# Fitting an antibody to a HicA family toxin

Let us begin with a glutamate, the last of three in a row at the very end of our target. Because it closes the chain, it offers a terminal carboxylate as well as its acidic side chain. The protein is a type II toxin-antitoxin system HicA family toxin from Oerskovia turbata.

Here is the target: MVSEQKTKDVVKMLTRAGWYRGRTVGSHSTWKSADGSRSVTVPDGHKEISPGVYRKILKAMNQEEE

And here is our starting antibody Fv: VH: QVQLVQSGAEVKKPGSSVKVSCKASGGIFSNYNISWVRQAPGQGLEWMGGIILRKGIINYAQKFQGRVTITADESTSTAYMELSSLRSEDTAVYYCARWTNSEPEEPFWGQGTLVTVSS VL: DIVMTQSPDSLAVSLGERATINCKSSQSIVSPRTQIYKLAWYQQKPGQPPKLLIYWSSFRNSGVPDRFSGSGSGTDFTLTISSLQAEDVAVYYCQQDLGGRATFGQGTKVEIK

Computed backbone of the complex, before any changes:
Amino acid sequence: MVSEQKTKDVVKMLTRAGWYRGRTVGSHSTWKSADGSRSVTVPDGHKEISPGVYRKILKAMNQEEE
Amino acid sequence: QVQLVQSGAEVKKPGSSVKVSCKASGGIFSNYNISWVRQAPGQGLEWMGGIILRKGIINYAQKFQGRVTITADESTSTAYMELSSLRSEDTAVYYCARWTNSEPEEPFWGQGTLVTVSS
Amino acid sequence: DIVMTQSPDSLAVSLGERATINCKSSQSIVSPRTQIYKLAWYQQKPGQPPKLLIYWSSFRNSGVPDRFSGSGSGTDFTLTISSLQAEDVAVYYCQQDLGGRATFGQGTKVEIK
């Protein structure tokens, strides 16, 4: 069962994979892949990331492996 | 939505070959990863190989290297698996399955094709 | 090829009791980019293709009852059925799919005691 994730852990995961934070609007930032070709919106102004949002972030990161 | 329809059951003699087809509908065929998985009567699932259509990469399980050939025809949205030098232990149901890394929760399986190898 | 070894090969559990199936990979199946374990659990009943229960080690698929859960770390993974029901009688397979190459465990048959 997947639970809420701490935002700092998700940010660390993204950073380790070469993703970087771009534009921030409110509590949300657009994160981009290392080559800038993919993006995902992350609520990185929140303490925790919901399971649904976490799954969307992981799906975006996995697209590069195809 | 996505559907995979396989060719019908076949009865083959030892030493011959079989070619099973897997026709896809729905979605964009060139984005598919197609795997071939077989299951002998009363036995477990056995991955034989697969094709990553977007990259044109074909992988074969070590056990089947040299006997299995996987191909695809994009104009008909059909994948093929050919198994040569058939033996009685190749009697099994052969499945094709589609999967993607971006949608891991949505594998689609064909209905299976029974191949019987007997004299 | 990465070998997936399940234990036990068969399991008899009373209705409403916990069933636990283990799966061990011969090497790491973690994605270096996402730290996701590329591990799935399938349920198969006679005459049917396999049905996906769990993907990425612990993500329950849509329509799968809450009594099914997956967990694991390193090379050791577990499928748990917290309260076995009659309809859960099936063979269960773990499967890894790292790097476009898949392998299945040998299967675990679950029965009512």
């Amino acid at each position: 069962m997947v639970s809420e994730q701490k935002t700092k852990d998700v940010v660390k995961m993204l950073t380790r994979a070469g993703w970087y934070r771009g534009r921030t609007v409110g509590s949300h930032s657009t994160w981009k892949s290392a080559d800038g070709s993919r993006s995902v919106t992350v609520p990185d102004g929140h303490k925790e990331i919901s399971p649904g949002v976490y799954r969307k972030i992981l799906k975006a990161m996995n697209q590069e492996e195809e | 939505q996505v559907q995979l329809v396989q060719s019908g059951a076949e009865v083959k003699k030892p030493g011959s070959s079989v070619k099973v087809s897997c026709k896809a509908s729905g979605g964009i065929f060139s984005n598919y990863n197609i795997s071939w998985v077989r299951q002998a009567p009363g036995q477990g699932l056995e991955w034989m190989g697969g094709i990553i259509l977007r990259k044109g990469i074909i992988n074969y399980a070590q056990k089947f290297q040299g006997r299995v050939t996987i191909t695809a025809d994009e104009s008909t949205s059909t994948a093929y698996m050919e198994l040569s030098s058939l033996r009685s232990e190749d009697t099994a149901v052969y499945y094709c399955a589609r999967w993607t890394n971006s949608e891991p929760e949505e594998p689609f399986w064909g209905q299976g094709t029974l191949v019987t190898v007997s004299s | 090829d990465i070998v997936m070894t399940q234990s036990p090969d068969s399991l008899a559990v009373s209705l409403g009791e916990r069933a636990t199936i283990n799966c061990k990979s011969s090497q790491s199946i973690v994605s270096p980019r996402t730290q996701i374990y590329k591990l799935a659990w399938y349920q198969q009943k006679p005459g049917q293709p396999p049905k996906l229960l769990i993907y990425w080690s612990s993500f329950r698929n849509s329509g799968v009852p809450d009594r099914f859960s997956g967990s694991g770390s390193g090379t050791d993974f577990t499928l748990t059925i917290s309260s076995l029901q009659a309809e859960d009688v099936a063979v269960y397979y773990c499967q890894q799919d790292l790097g476009g190459r898949a392998t299945f465990g040998q299967g675990t048959k679950v029965e009512i005691k």

Numbering runs sequentially along each chain, not by an antibody scheme. Every verdict on binding, like every structure, is computed rather than measured. We compare each mutant with the parent, the best design so far, and our first parent cannot be placed reliably on the target.

## Heavy N101H + light R33K + light W56E + light F59V

Heavy N101H with light R33K + W56E + F59V comes out behind in the prediction. It puts a histidine in CDR-H3, exchanges basic residues in CDR-L1 and strips two aromatic side chains from CDR-L2. Losing those rings may remove useful packing surface, but neither design has a dependable pose, and we cannot single out one mutation.

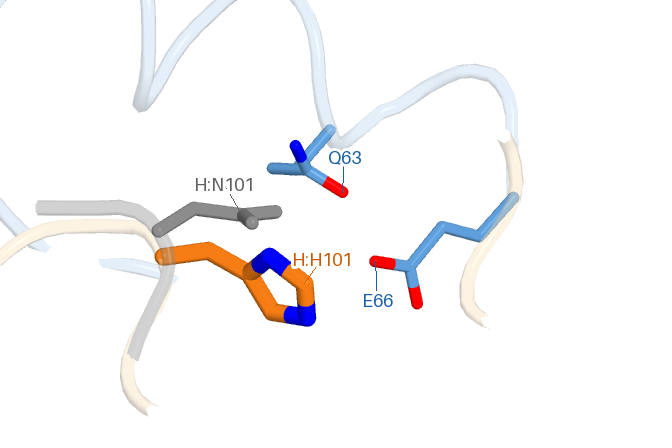
Heavy N101H near target Q63 and E66, with the parent laid onto the mutant's pose, the old side chain gray, the new one orange and the target's residues blue. In every panel, a dashed line is a polar contact in that particular model; some don't hold up in repeat predictions, and the text doesn't count them.

## Light S31R + Y55N

Light S31R + Y55N scores below the parent. A small CDR-L1 serine becomes a long cation, and a framework tyrosine beside CDR-L2 trades its ring for an amide. The placement is still uncertain, so contacts offer no explanation.

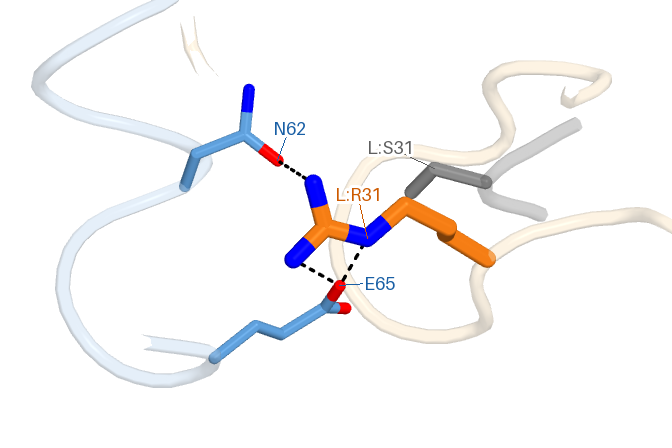
Light S31R beside target N62 and E65.

## Light V30K

Light V30K draws about level with the parent. Exchanging a branched hydrocarbon for a flexible, charged side chain in CDR-L1 leaves the pose unresolved, and we stay with the starting design.

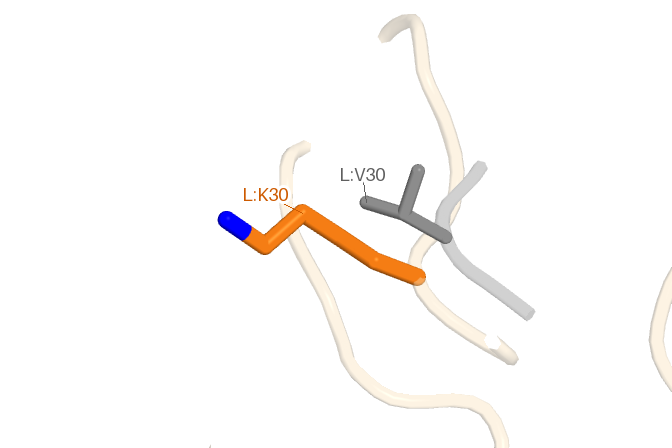
Light V30K, with no target residue near enough to draw.

## Heavy T100S + heavy S102T + light S31R + light F59P

Heavy T100S + S102T, joined by light S31R + F59P, underperforms in silico. The CDR-H3 mutations remove one methyl group and add another, while CDR-L1 gains a charge and CDR-L2 swaps an aromatic ring for backbone-constraining proline. Without a trustworthy pose, we cannot say which matters.

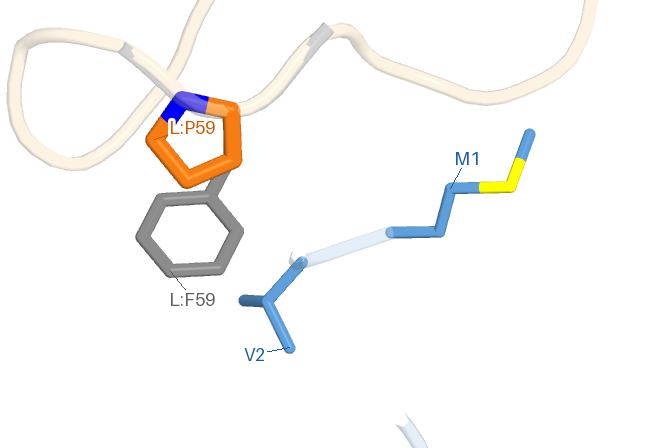
Light F59P near target M1 and V2, with the parent laid onto the mutant's pose.

## Light P32S

With light P32S, the prediction hardly moves. Serine should allow CDR-L1 more freedom than proline does, but the antibody still finds no definite position. The parent is unchanged.

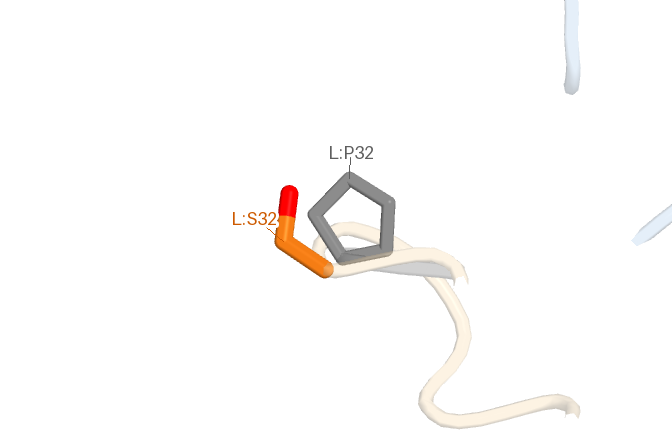
Light P32S, with no target residue in drawing range.

## Heavy K55R + heavy N101H + light R33L + light D97N

Heavy K55R + N101H with light R33L + D97N comes out ahead in the prediction and becomes the parent. Where we had no reliable contacts, we now see the antibody holding the acidic tail.

In CDR-H2, heavy R55 lies against target E66 and hydrogen-bonds to its backbone. In CDR-H3, heavy H101 nestles against target E65 and E66, bonding to the latter through its own backbone. Light L33, in CDR-L1, rests on target E65, while light N97, in CDR-L3, makes no lasting contact. Hydrogen-bond donors suit such an oxygen-rich tail, but the credit belongs to the set: the same histidine has already appeared in a losing combination.

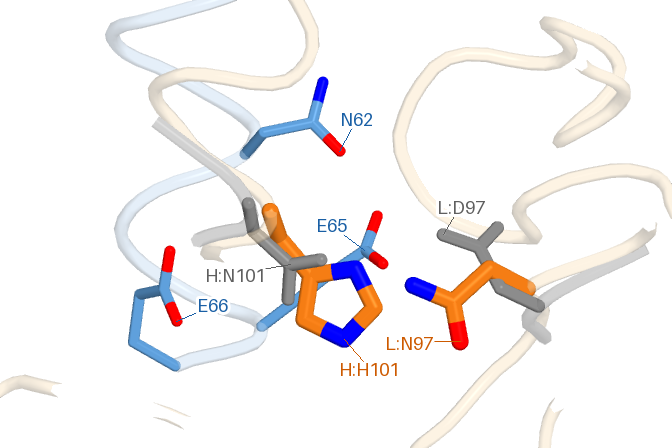
Heavy N101H and light D97N with target N62, E65 and E66.

## Light A102G

Light A102G is expected to enhance affinity, and we carry it forward. Neither alanine nor glycine at this CDR-L3 position holds a steady contact with the target. Glycine may let the loop settle differently, though the contacts do not explain the gain.

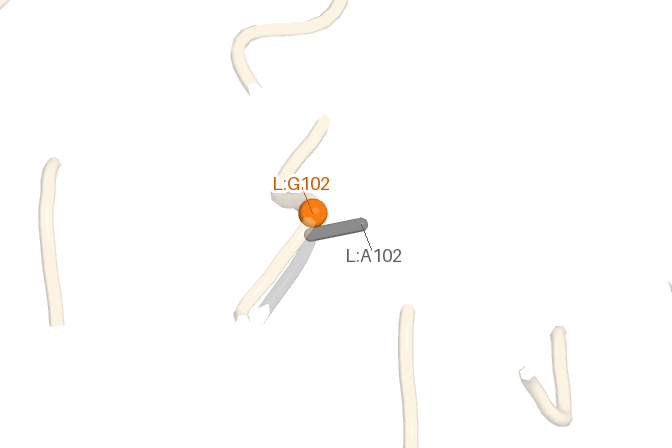
Light A102G, with no target residue close enough to show.

## Heavy S102R + light L33F

Heavy S102R + light L33F scores far below the parent. Consider what heavy S102 does in CDR-H3: it fits against target N62 and Q63 and hydrogen-bonds to target E66 through side chain and backbone. Arginine keeps the backbone bond and the contact with target Q63 but loses the rest, and neighbouring heavy H101 also parts from target N62.

Light F33 meets target E65 as the leucine does. We may therefore suspect that arginine is too bulky for the serine's place, although the mutations are not separated.

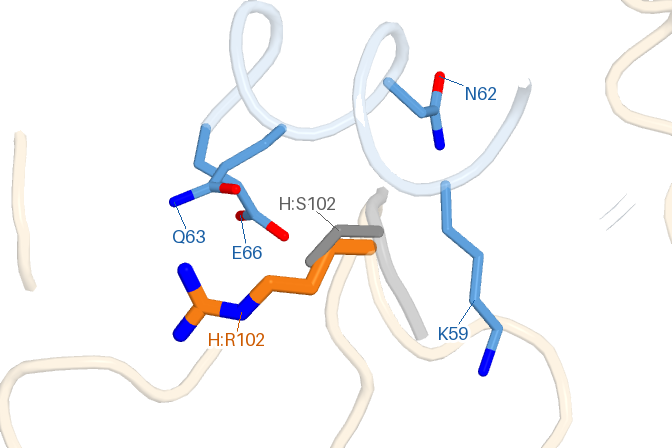
Heavy S102R among target K59, N62, Q63 and E66.

## Heavy H101N

The reversion heavy H101N is expected to reduce affinity. Asparagine still lies against target N62 and E66, but gives up the histidine's contact with target E65 and its backbone bond to E66. Here the mutation stands alone, so histidine earns its place in this parent, perhaps because its broader ring keeps the loop aligned with the tail.

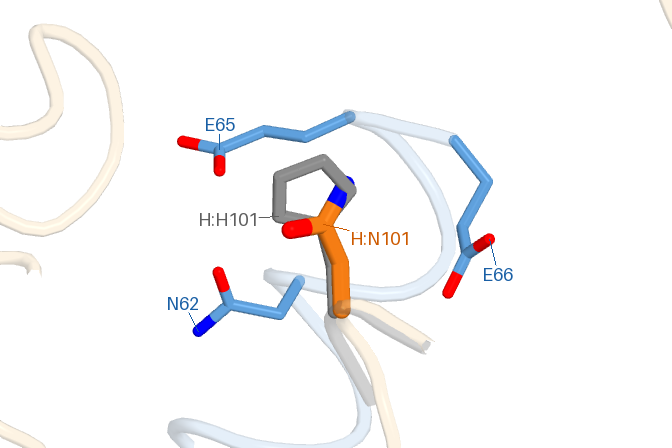
Heavy H101N beside target N62, E65 and E66.

## Heavy R54A + heavy H101S + heavy S102E + light F59L

Heavy R54A + H101S + S102E with light F59L falls far behind in the prediction, and the pose becomes unreliable again. In the parent, heavy R54 of CDR-H2 only grazes target E66, while heavy H101 and S102 grip the tail. Light F59 of CDR-L2 sits against target V2, Y54, R55 and L58.

A new glutamate near the acidic tail could be repelled, and leucine may cover the phenylalanine's patch less well. Either is plausible, but neither is tested alone.

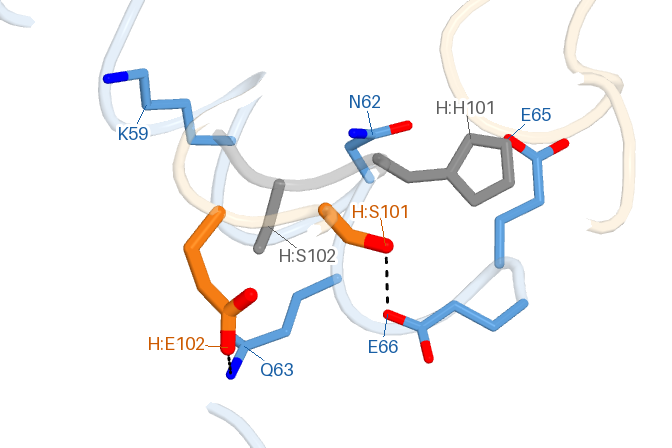
Heavy H101S + S102E with target K59, N62, Q63, E65 and E66.

## Light Y55L

Light Y55L underperforms by a wide margin in silico. This framework tyrosine merely brushes target R55, yet with leucine the complex loses its well-defined arrangement. So faint a contact does not account for the loss. The ring may instead support the neighbouring loops, which would also fit the earlier setback involving asparagine here.

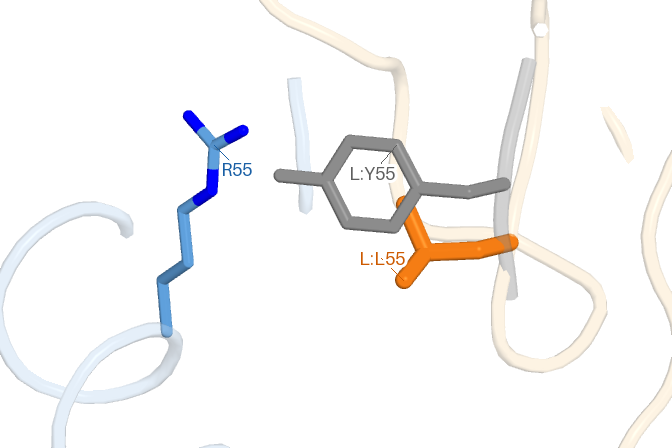
Light Y55L next to target R55.

## Heavy S102R + light L33A

Heavy S102R + light L33A is expected to reduce affinity sharply. Again the arginine lacks the serine's side-chain bond to target E66, and both it and heavy H101 lose touch with target N62. Light A33 only skims target A17, M61 and E65, where leucine sits against E65.

Two mutants now share heavy S102R, the same heavy-chain losses and a large drop. That points toward the arginine without proving it, and suggests that opposite charge is no substitute for fit.

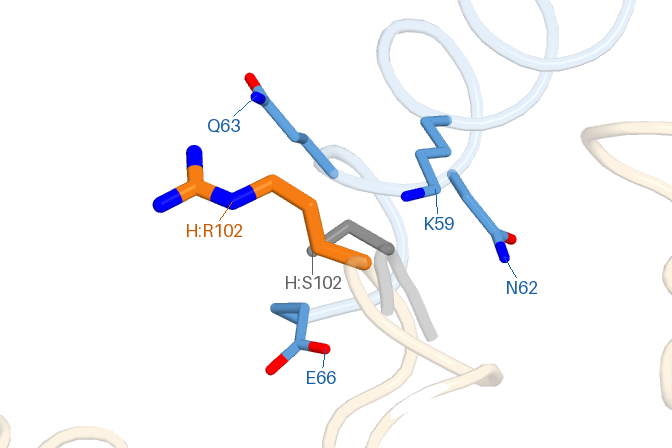
Heavy S102R with target K59, N62, Q63 and E66 around it.

## Light S57N

Light S57N scores above the parent and takes its place. This CDR-L2 position has no persistent target contact before or after. The amide might help organize the loop carrying light W56 and F59, but that is conjecture.

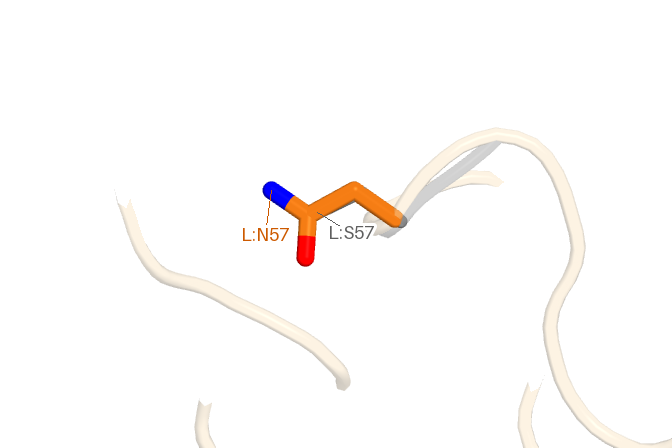
Light S57N, with no target residue near enough to appear.

## Heavy R55K + light L33R

Heavy R55K + light L33R, which restores two starting residues, roughly ties in the prediction. Heavy K55 bonds to the backbone of target E65 instead of E66. Light R33 leaves target E65, lies against target A17, bonds to its backbone and forms a salt bridge with target E64. Heavy H101 also gains a hydrogen bond to target E65.

The new contacts apparently just offset the old ones, so we keep the parent.

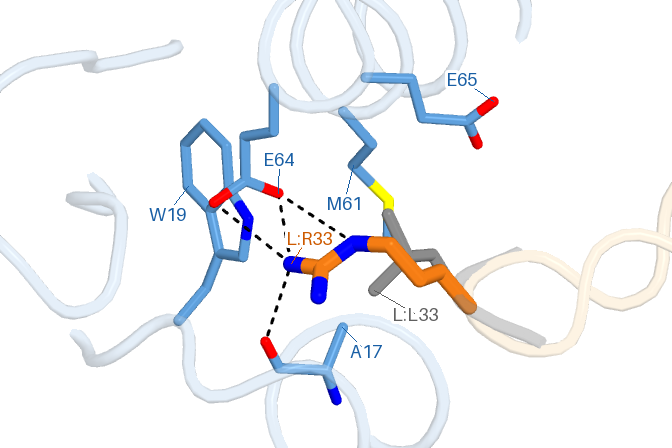
Light L33R among target A17, W19, M61, E64 and E65.

## Heavy P107I + light V30K

Heavy P107I + light V30K outperforms the parent in silico, and both mutations stay. Neither position, in CDR-H3 and CDR-L1 respectively, steadily touches the target before or after, but the interface shifts elsewhere. Heavy H101 gains a hydrogen bond to target E65 as light S31 loses its own, light L33 reaches target M61, and heavy H101 and light W56 leave target N62.

The effect looks indirect. Light V30K alone is neutral in the starting design, but that different setting cannot assign the gain to isoleucine.

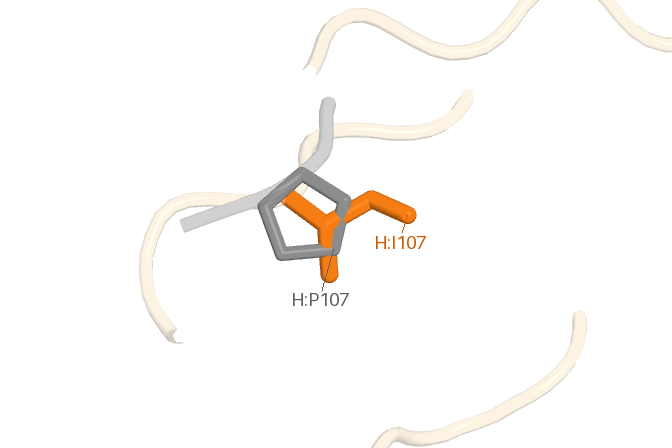
Heavy P107I, with no target residue close enough to draw.

## What this target wants

Our best design carries heavy K55R + N101H + P107I and light V30K + R33L + S57N + D97N + A102G. It scores far above the start, with a confidently predicted interface.

Its sequence is: VH: QVQLVQSGAEVKKPGSSVKVSCKASGGIFSNYNISWVRQAPGQGLEWMGGIILRRGIINYAQKFQGRVTITADESTSTAYMELSSLRSEDTAVYYCARWTHSEPEEIFWGQGTLVTVSS VL: DIVMTQSPDSLAVSLGERATINCKSSQSIKSPLTQIYKLAWYQQKPGQPPKLLIYWNSFRNSGVPDRFSGSGSGTDFTLTISSLQAEDVAVYYCQQNLGGRGTFGQGTKVEIK

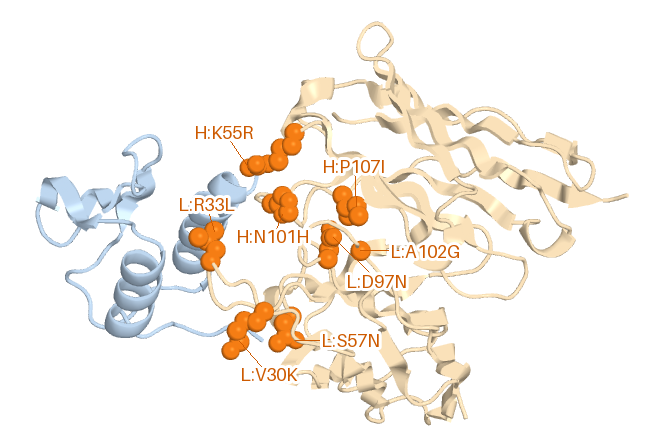
The whole final complex, with the target pale blue, the binder pale orange and side chains that differ from the start as orange spheres.

At the acidic tail, the predictions favor close-fitting hydrogen-bond partners: histidine at heavy 101 and a small serine at heavy 102, together engaging target E65 and E66. A basic side chain at heavy 55 reaches the tail's backbone, and arginine there with light L33 fares about as well as lysine with light R33. Charges pair up nearby, light K38 with target E65 and heavy E105 with target R55 and K59, though no mutant tests these.

Along the target's last helix and N-terminus, the modelled interface relies largely on aromatic and other nonpolar surfaces. Light F59 covers target V2, Y54, R55 and L58. Light T34, I36 and W56 also gather on target L58, light L33 meets target M61, and light I54, S58, R60 and S69 surround target M1.

Away from direct contact, the predictions favor glycine at light 102, asparagine at light 57, and heavy I107 paired with light K30. They argue against replacing light Y55 or heavy H101 and, on the evidence of combined mutations only, against enlarging heavy S102 or removing the ring of light F59.